Mutating a minibinder against a GntR family regulator

The target is a GntR family transcriptional regulator from Bacillaceae, possibly a single domain of it.

Target sequence: MHIQLNPTSPKPIYEQIIEQVRHRILQRIVLPGDQVPSVRELSSQLMINPNTVSKAYKELEREGIFVTYRGKGTFISEDVEHLVREKELEKIKRQVHHIVISAHQIGITSDKLKSWVDEGYMKQEGESQ

Starting minibinder sequence: SPIVTQEELDDFYDRLDAASNAFFIAVQRAGLPQDEPSVEAVFDRYEALWDLYFELRDELEAQ

Folding the sequences together gives this model.
Amino acid sequence: MHIQLNPTSPKPIYEQIIEQVRHRILQRIVLPGDQVPSVRELSSQLMINPNTVSKAYKELEREGIFVTYRGKGTFISEDVEHLVREKELEKIKRQVHHIVISAHQIGITSDKLKSWVDEGYMKQEGESQ
Amino acid sequence: SPIVTQEELDDFYDRLDAASNAFFIAVQRAGLPQDEPSVEAVFDRYEALWDLYFELRDELEAQ
């Protein structure tokens, strides 16, 4: 598993690790049942505090994304893809809610926001109008 | 054990994060390997405190 940290991000490093793990699962780069590096191995590879990596791993275990077998290591859960998709959907809904609050405060209409959404989807499809 | 406030939980996070990172920096400056037993023991103590942090956060979110 290859993790790239962004030191200029306002996001804590342990949250960056969590997000990248989720994204690699959604992209099918990391599969159910795969073994992940140990906390020591990953913290050495990234040259960061082992406690920061441990925080990320504990959170991923609490979410059911990682499972640790004593004496064998830490693995991607077998039912991970569904779990990760649900978490990403919740995150997206929360982000939209915050955008709506901010937009409403400065008088941006629902129709205007919808037009920006439509523009965004058109951009992702590679078509420009 | 008593329920903590969000403010107390945030303070616990900040103090723990700062102390753990200060220790990590000190270890790097001293050129000590992370697997030195005395260094590992300190990281293990911090890990136990992080476990407590997550337990308290989960309890607070459950309210």

Every structure and binding outcome here is a computed prediction, with no experimental measurement behind it.

Suppose the budget covers only variants predicted to bind better than the reference, the best design so far, which is initially the starting binder. Does Y13W qualify?

Result: It doesn't; predicted binding is flat. In the binder's first helix, Tyr13 rests against the target's Tyr14. Tryptophan keeps that contact and also reaches target Lys55, but binder Phe54 loses its hold on that lysine, so the changes may cancel.

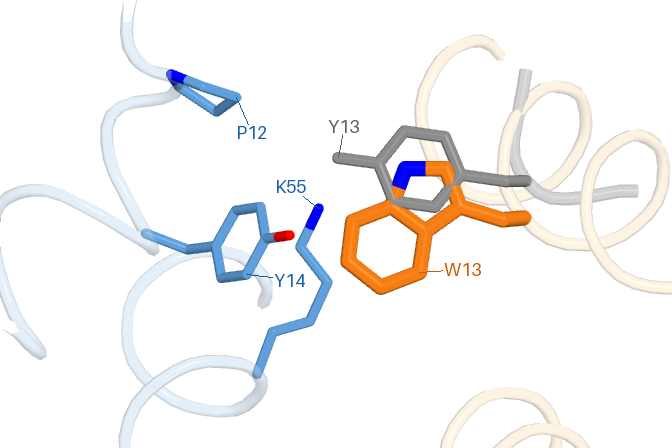
Y13W beside target Pro12, Tyr14 and Lys55, with the old side chain in gray, the new one in orange and target residues in blue. The close-ups each come from a single predicted structure, whose polar contacts are dashed; the text goes by what most predictions agree on, which may be fewer bonds.

What is the call on S20L: keep, cut, or indifferent?

Result: Cut; predicted binding worsens sharply. Ser20, in the first helix, hydrogen-bonds to the target's Asn49 and Asn51. With leucine, no reliable bound arrangement emerges, probably because a bulky, nonpolar group fits poorly against these amides.

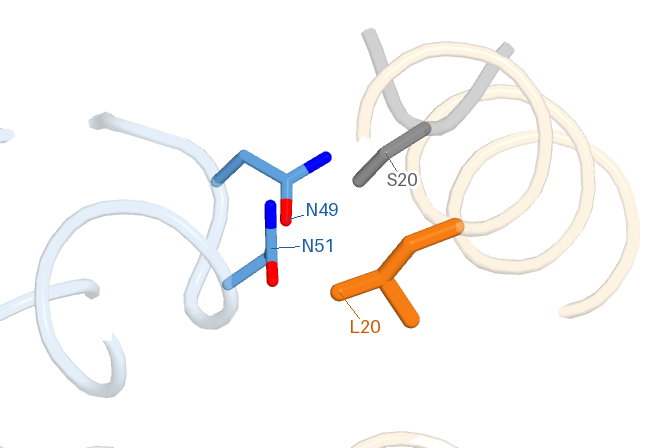
S20L with target Asn49 and Asn51.

True or false: Q34R is predicted to make the design a weaker binder.

Result: True, much weaker, and its placement on the target becomes uncertain. Gln34, in the loop between the binder's helices, lies against target Pro50. Arginine may be too long for this spot, or be repelled by the target's nearby Arg40.

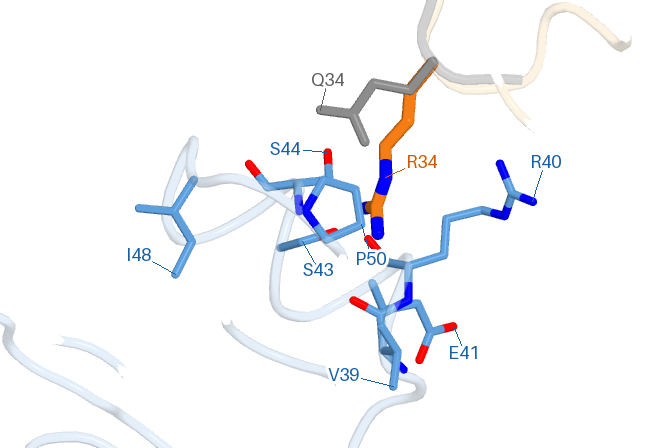
Q34R overlaid on the reference pose, near target Arg40, Ser43, Ile48 and Pro50.

Should E47V be considered a downgrade from the reference?

Result: Yes, a large predicted downgrade. Glu47, in the binder's second helix, hydrogen-bonds to target Ser54. Valine offers neither a hydrogen-bonding side chain nor a negative charge near target Lys58, which may explain why the complex can no longer be modelled with confidence.

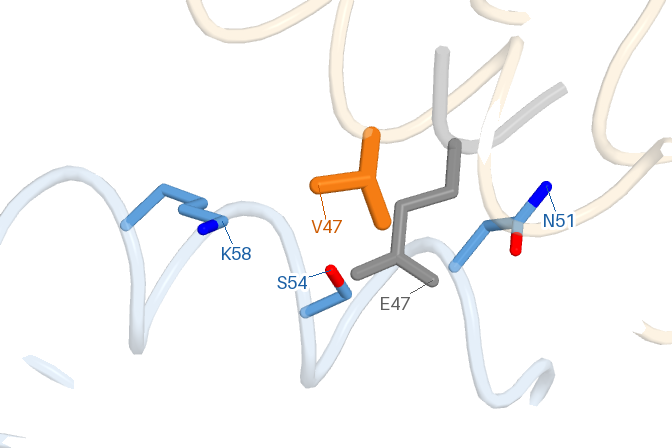
E47V with target Asn51, Ser54 and Lys58.

If only improvements are worth paying for, does R45A qualify?

Result: It doesn't; computed binding stays level. Neither arginine nor alanine at this second-helix position makes a lasting contact with the target. Binder Gln34 also slips off target Pro50 at no apparent cost, suggesting that the arginine in Q34R does more than remove that contact.

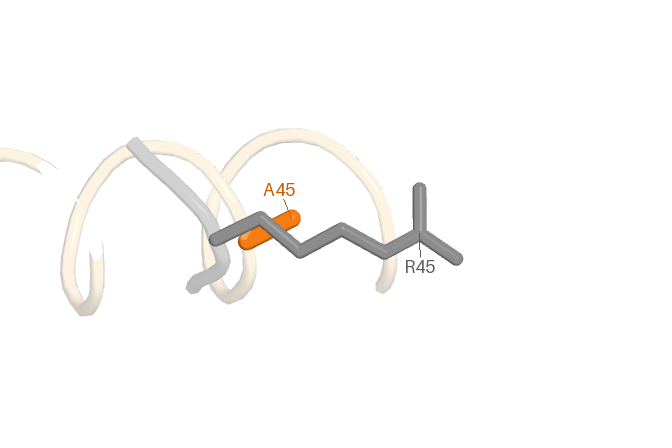
R45A, with no target residue close enough to be drawn.

Keep, cut, or indifferent: where does D58N fall?

Result: Indifferent; predicted binding is about the same. Late in the second helix, Asp58 forms a salt bridge with target Arg62. Asparagine replaces it with a hydrogen bond, so a neutral polar partner appears sufficient here.

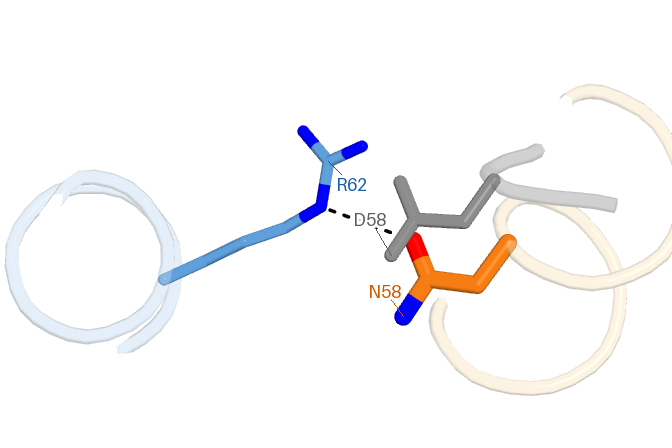
D58N with target Arg62.

True or false: F24I weakens predicted binding.

Result: True, and by a wide margin. Phe24, in the first helix, lies against the target's Ile48, Asn49 and Pro50. The isoleucine variant has no dependable docked position. Although hydrophobic, its branched side chain probably cannot cover this patch as a flat ring does.

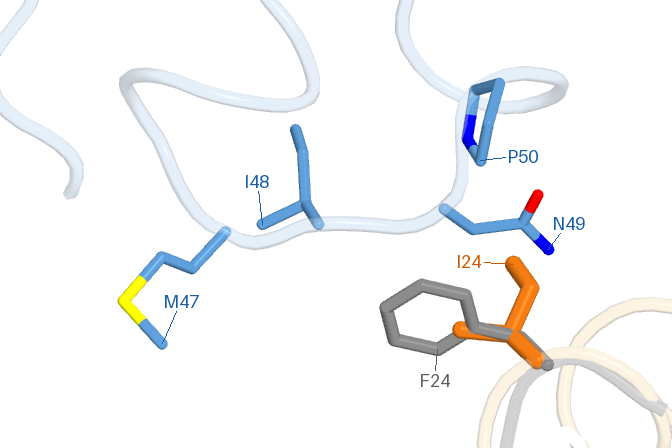
F24I overlaid on the reference pose, with target Met47, Ile48, Asn49 and Pro50.

Is D17Q a step down from the reference?

Result: Yes, a predicted downgrade. Asp17, in the first helix, forms a salt bridge with target Lys55. Neutral glutamine cannot supply that attraction, a plausible reason why the binding mode becomes uncertain.

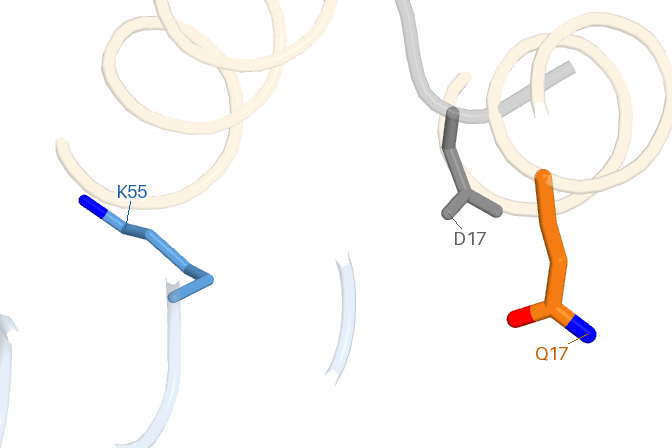
D17Q with target Lys55.

Does F24M earn a place in a budget reserved for better binders?

Result: It doesn't; predicted binding falls steeply. Methionine is flexible and unbranched, yet it too yields no trustworthy complex. Both replacements suggest that the target's patch from Ile48 to Pro50 needs the ring's shape as well as its hydrophobicity.

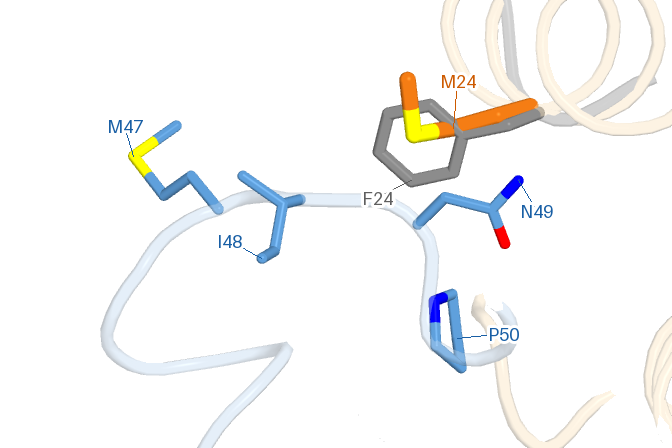
F24M overlaid on the reference pose, with target Met47, Ile48, Asn49 and Pro50.

What is the verdict on D35E: keep, cut, or indifferent?

Result: Indifferent; modelled binding is flat. Asp35, in the binder's loop, only grazes target Arg40. Glutamate keeps the charge and adds reach, but finds no stable partner on the target.

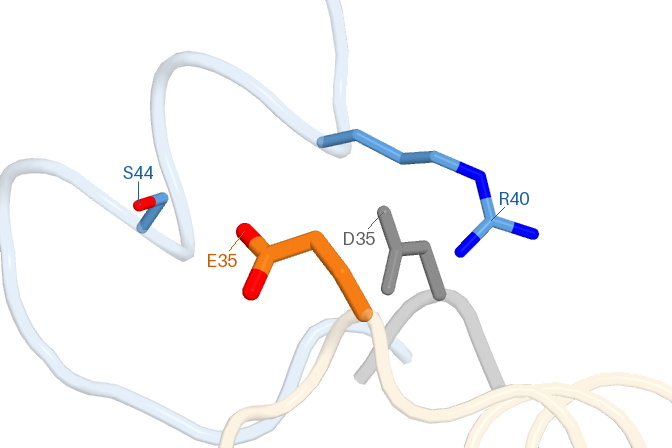
D35E with target Arg40 and Ser44.

True or false: E55K makes the design a weaker binder.

Result: False; its predicted binding barely shifts. The binder's Glu55, in the second helix, has no persistent target contact, and neither does the lysine replacing it. That is probably why even a charge reversal is tolerated.

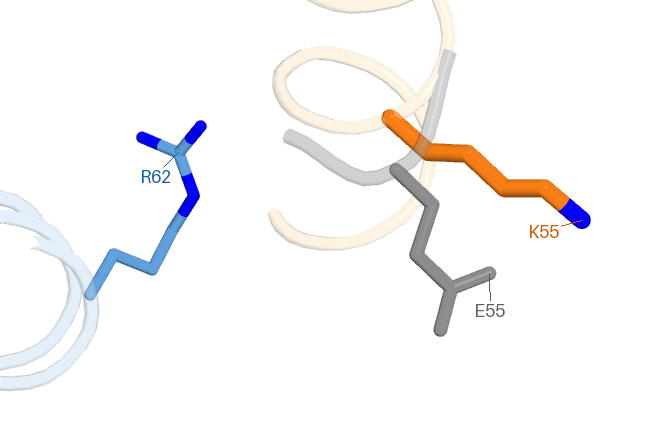
The binder's E55K with target Arg62.

Should D35S count as a downgrade?

Result: No, essentially a lateral move in the predictions. Serine removes the loop residue's charge and makes no lasting target contact. Together with D35E, this suggests that the aspartate's brush with target Arg40 contributes little.

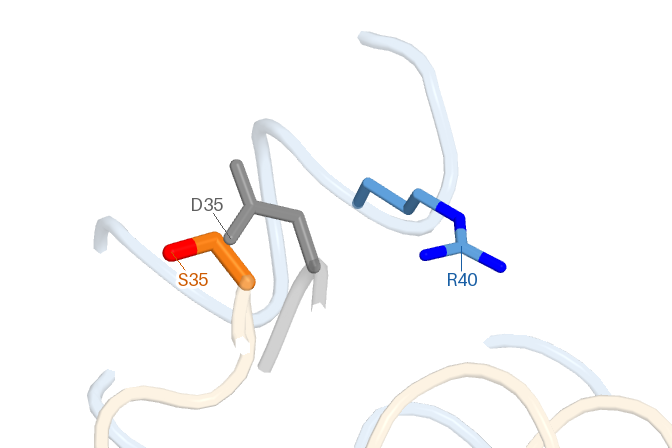
D35S with target Arg40.

With room only for variants that improve binding, does R57V qualify?

Result: It doesn't; predicted binding goes down. Arg57, in the second helix, forms a salt bridge with target Glu59. Valine is short and uncharged, and losing that pairing may be why no convincing bound structure is found.

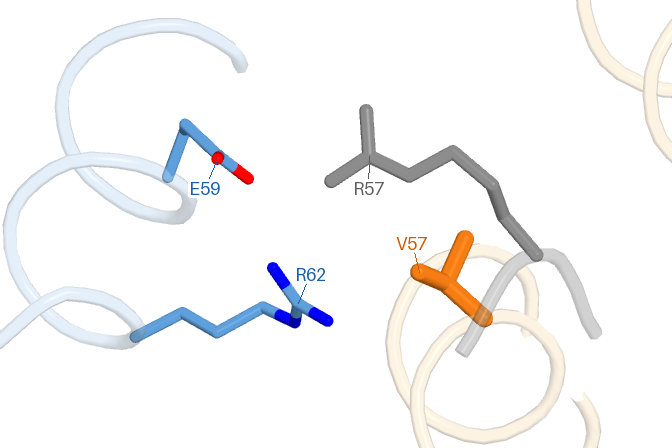
R57V with target Glu59 and Arg62.

Keep, cut, or indifferent: which fits E47D?

Result: Keep; predicted binding improves greatly, and this variant becomes the reference. Aspartate retains glutamate's hydrogen bond to target Ser54 and adds a salt bridge to target Lys58, which binder Trp50 now touches too. The shorter side chain seems to place its carboxylate where it can serve both partners, whereas valine has no polar group for either.

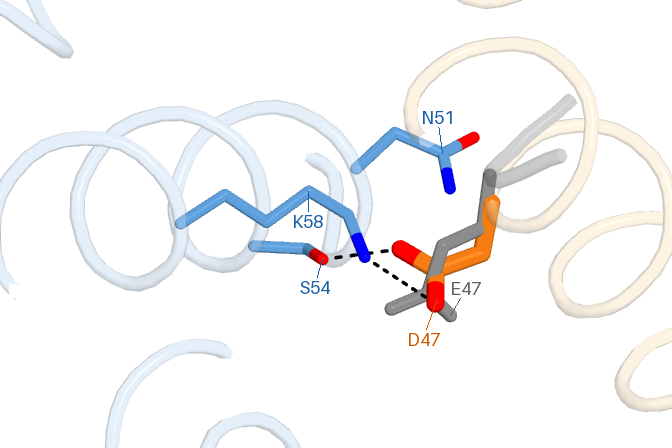
E47D with target Asn51, Ser54 and Lys58.

True or false: adding W50L weakens predicted binding.

Result: False, it becomes far stronger, and E47D/W50L is the new reference. In the second helix, Trp50 lies against the target's Lys55 and Lys58. Leucine keeps both contacts and adds target Ser54, while binder Phe54 gains target Glu59. The smaller side chain may let the helix settle more snugly against the target.

The gain comes despite several apparent costs. Target Lys55 loses its salt bridge with binder Asp17 and a hydrogen bond that binder Tyr13 makes in the E47D design, and it now sits near the like-charged binder Arg57. Binder Gln34 also leaves target Pro50.

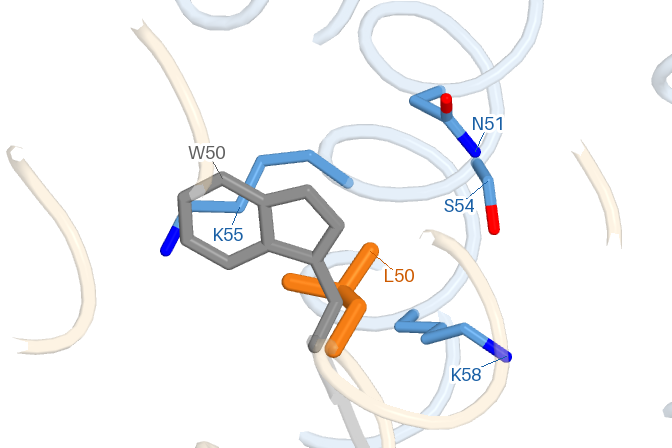
W50L with target Asn51, Ser54, Lys55 and Lys58.

Would S20Y be a downgrade from this reference?

Result: Yes, a severe one in the predictions. Ser20 still hydrogen-bonds to the target's Asn49 and Asn51 and nestles against the latter. Tyrosine has a hydroxyl too, but carries it on a large ring, and the variant cannot be placed reliably. Together with S20L, this points to a site with little spare room.

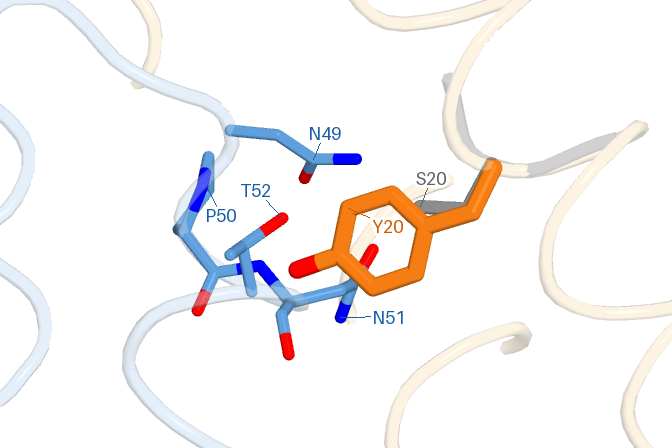
S20Y overlaid on the reference pose, with target Asn49, Pro50, Asn51 and Thr52.

On a budget limited to gains in binding, does Y53L qualify?

Result: It doesn't; predicted binding drops substantially. Tyr53, in the second helix, makes only glancing contact with target Lys55, and leucine makes no steady one. Binder Leu50 loses target Ser54, while binder Arg57 moves away from target Lys55. These small shifts do not readily explain so large a loss; the ring may help brace the binder's helices.

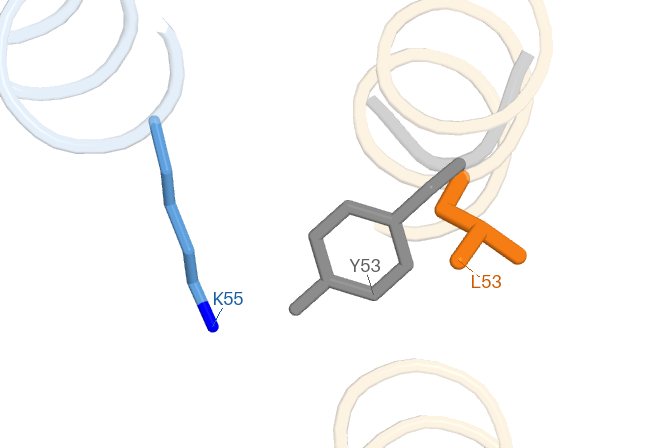
Y53L with target Lys55.

The best design overall is E47D/W50L, with a confidently modelled interface and much stronger predicted binding than the starting binder.

Final sequence: SPIVTQEELDDFYDRLDAASNAFFIAVQRAGLPQDEPSVEAVFDRYDALLDLYFELRDELEAQ

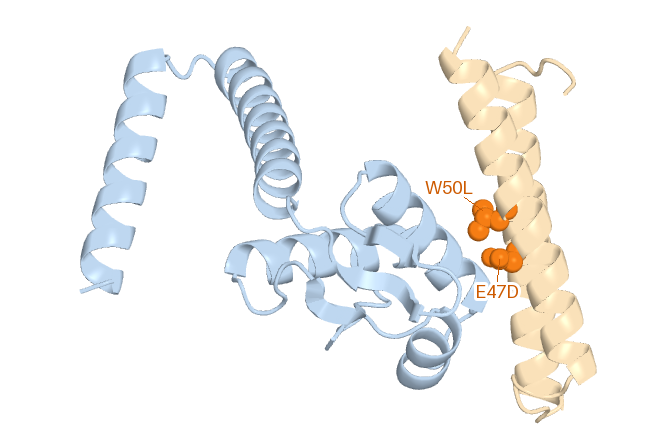
The whole final complex, with the target in pale blue, the binder in pale orange and the mutated side chains, Asp47 and Leu50, as orange spheres.

Against the target's stretch from Ile48 to Asn51, the predictions favor a small hydrogen-bonding residue at binder position 20 and an aromatic ring at 24. Along the target's helix from Ser54 to Arg62, they favor a short acid at binder position 47, a compact hydrophobic side chain at 50, and arginine at 57 to meet target Glu59. Binder position 58 accepts an acid or an amide, 13 accepts tyrosine or tryptophan, and 35, 45 and 55 tolerate the changes tried.

Other modelled contacts are not tested by mutation. They pair binder Asn21 with target Asn49, binder Glu40 with target Arg40, binder Phe43 with target Pro50 and Asn51, and binder Asp51 with target Lys58, while binder Phe54 spans the target's Lys55, Lys58, Glu59 and Arg62.

In the binder, the predictions argue against bulk at 20, isoleucine or methionine at 24, arginine at 34, valine at 47 or 57, and leucine in place of Tyr53. They also favor Asp17 over glutamine in the starting design, although its salt bridge is absent from the final one.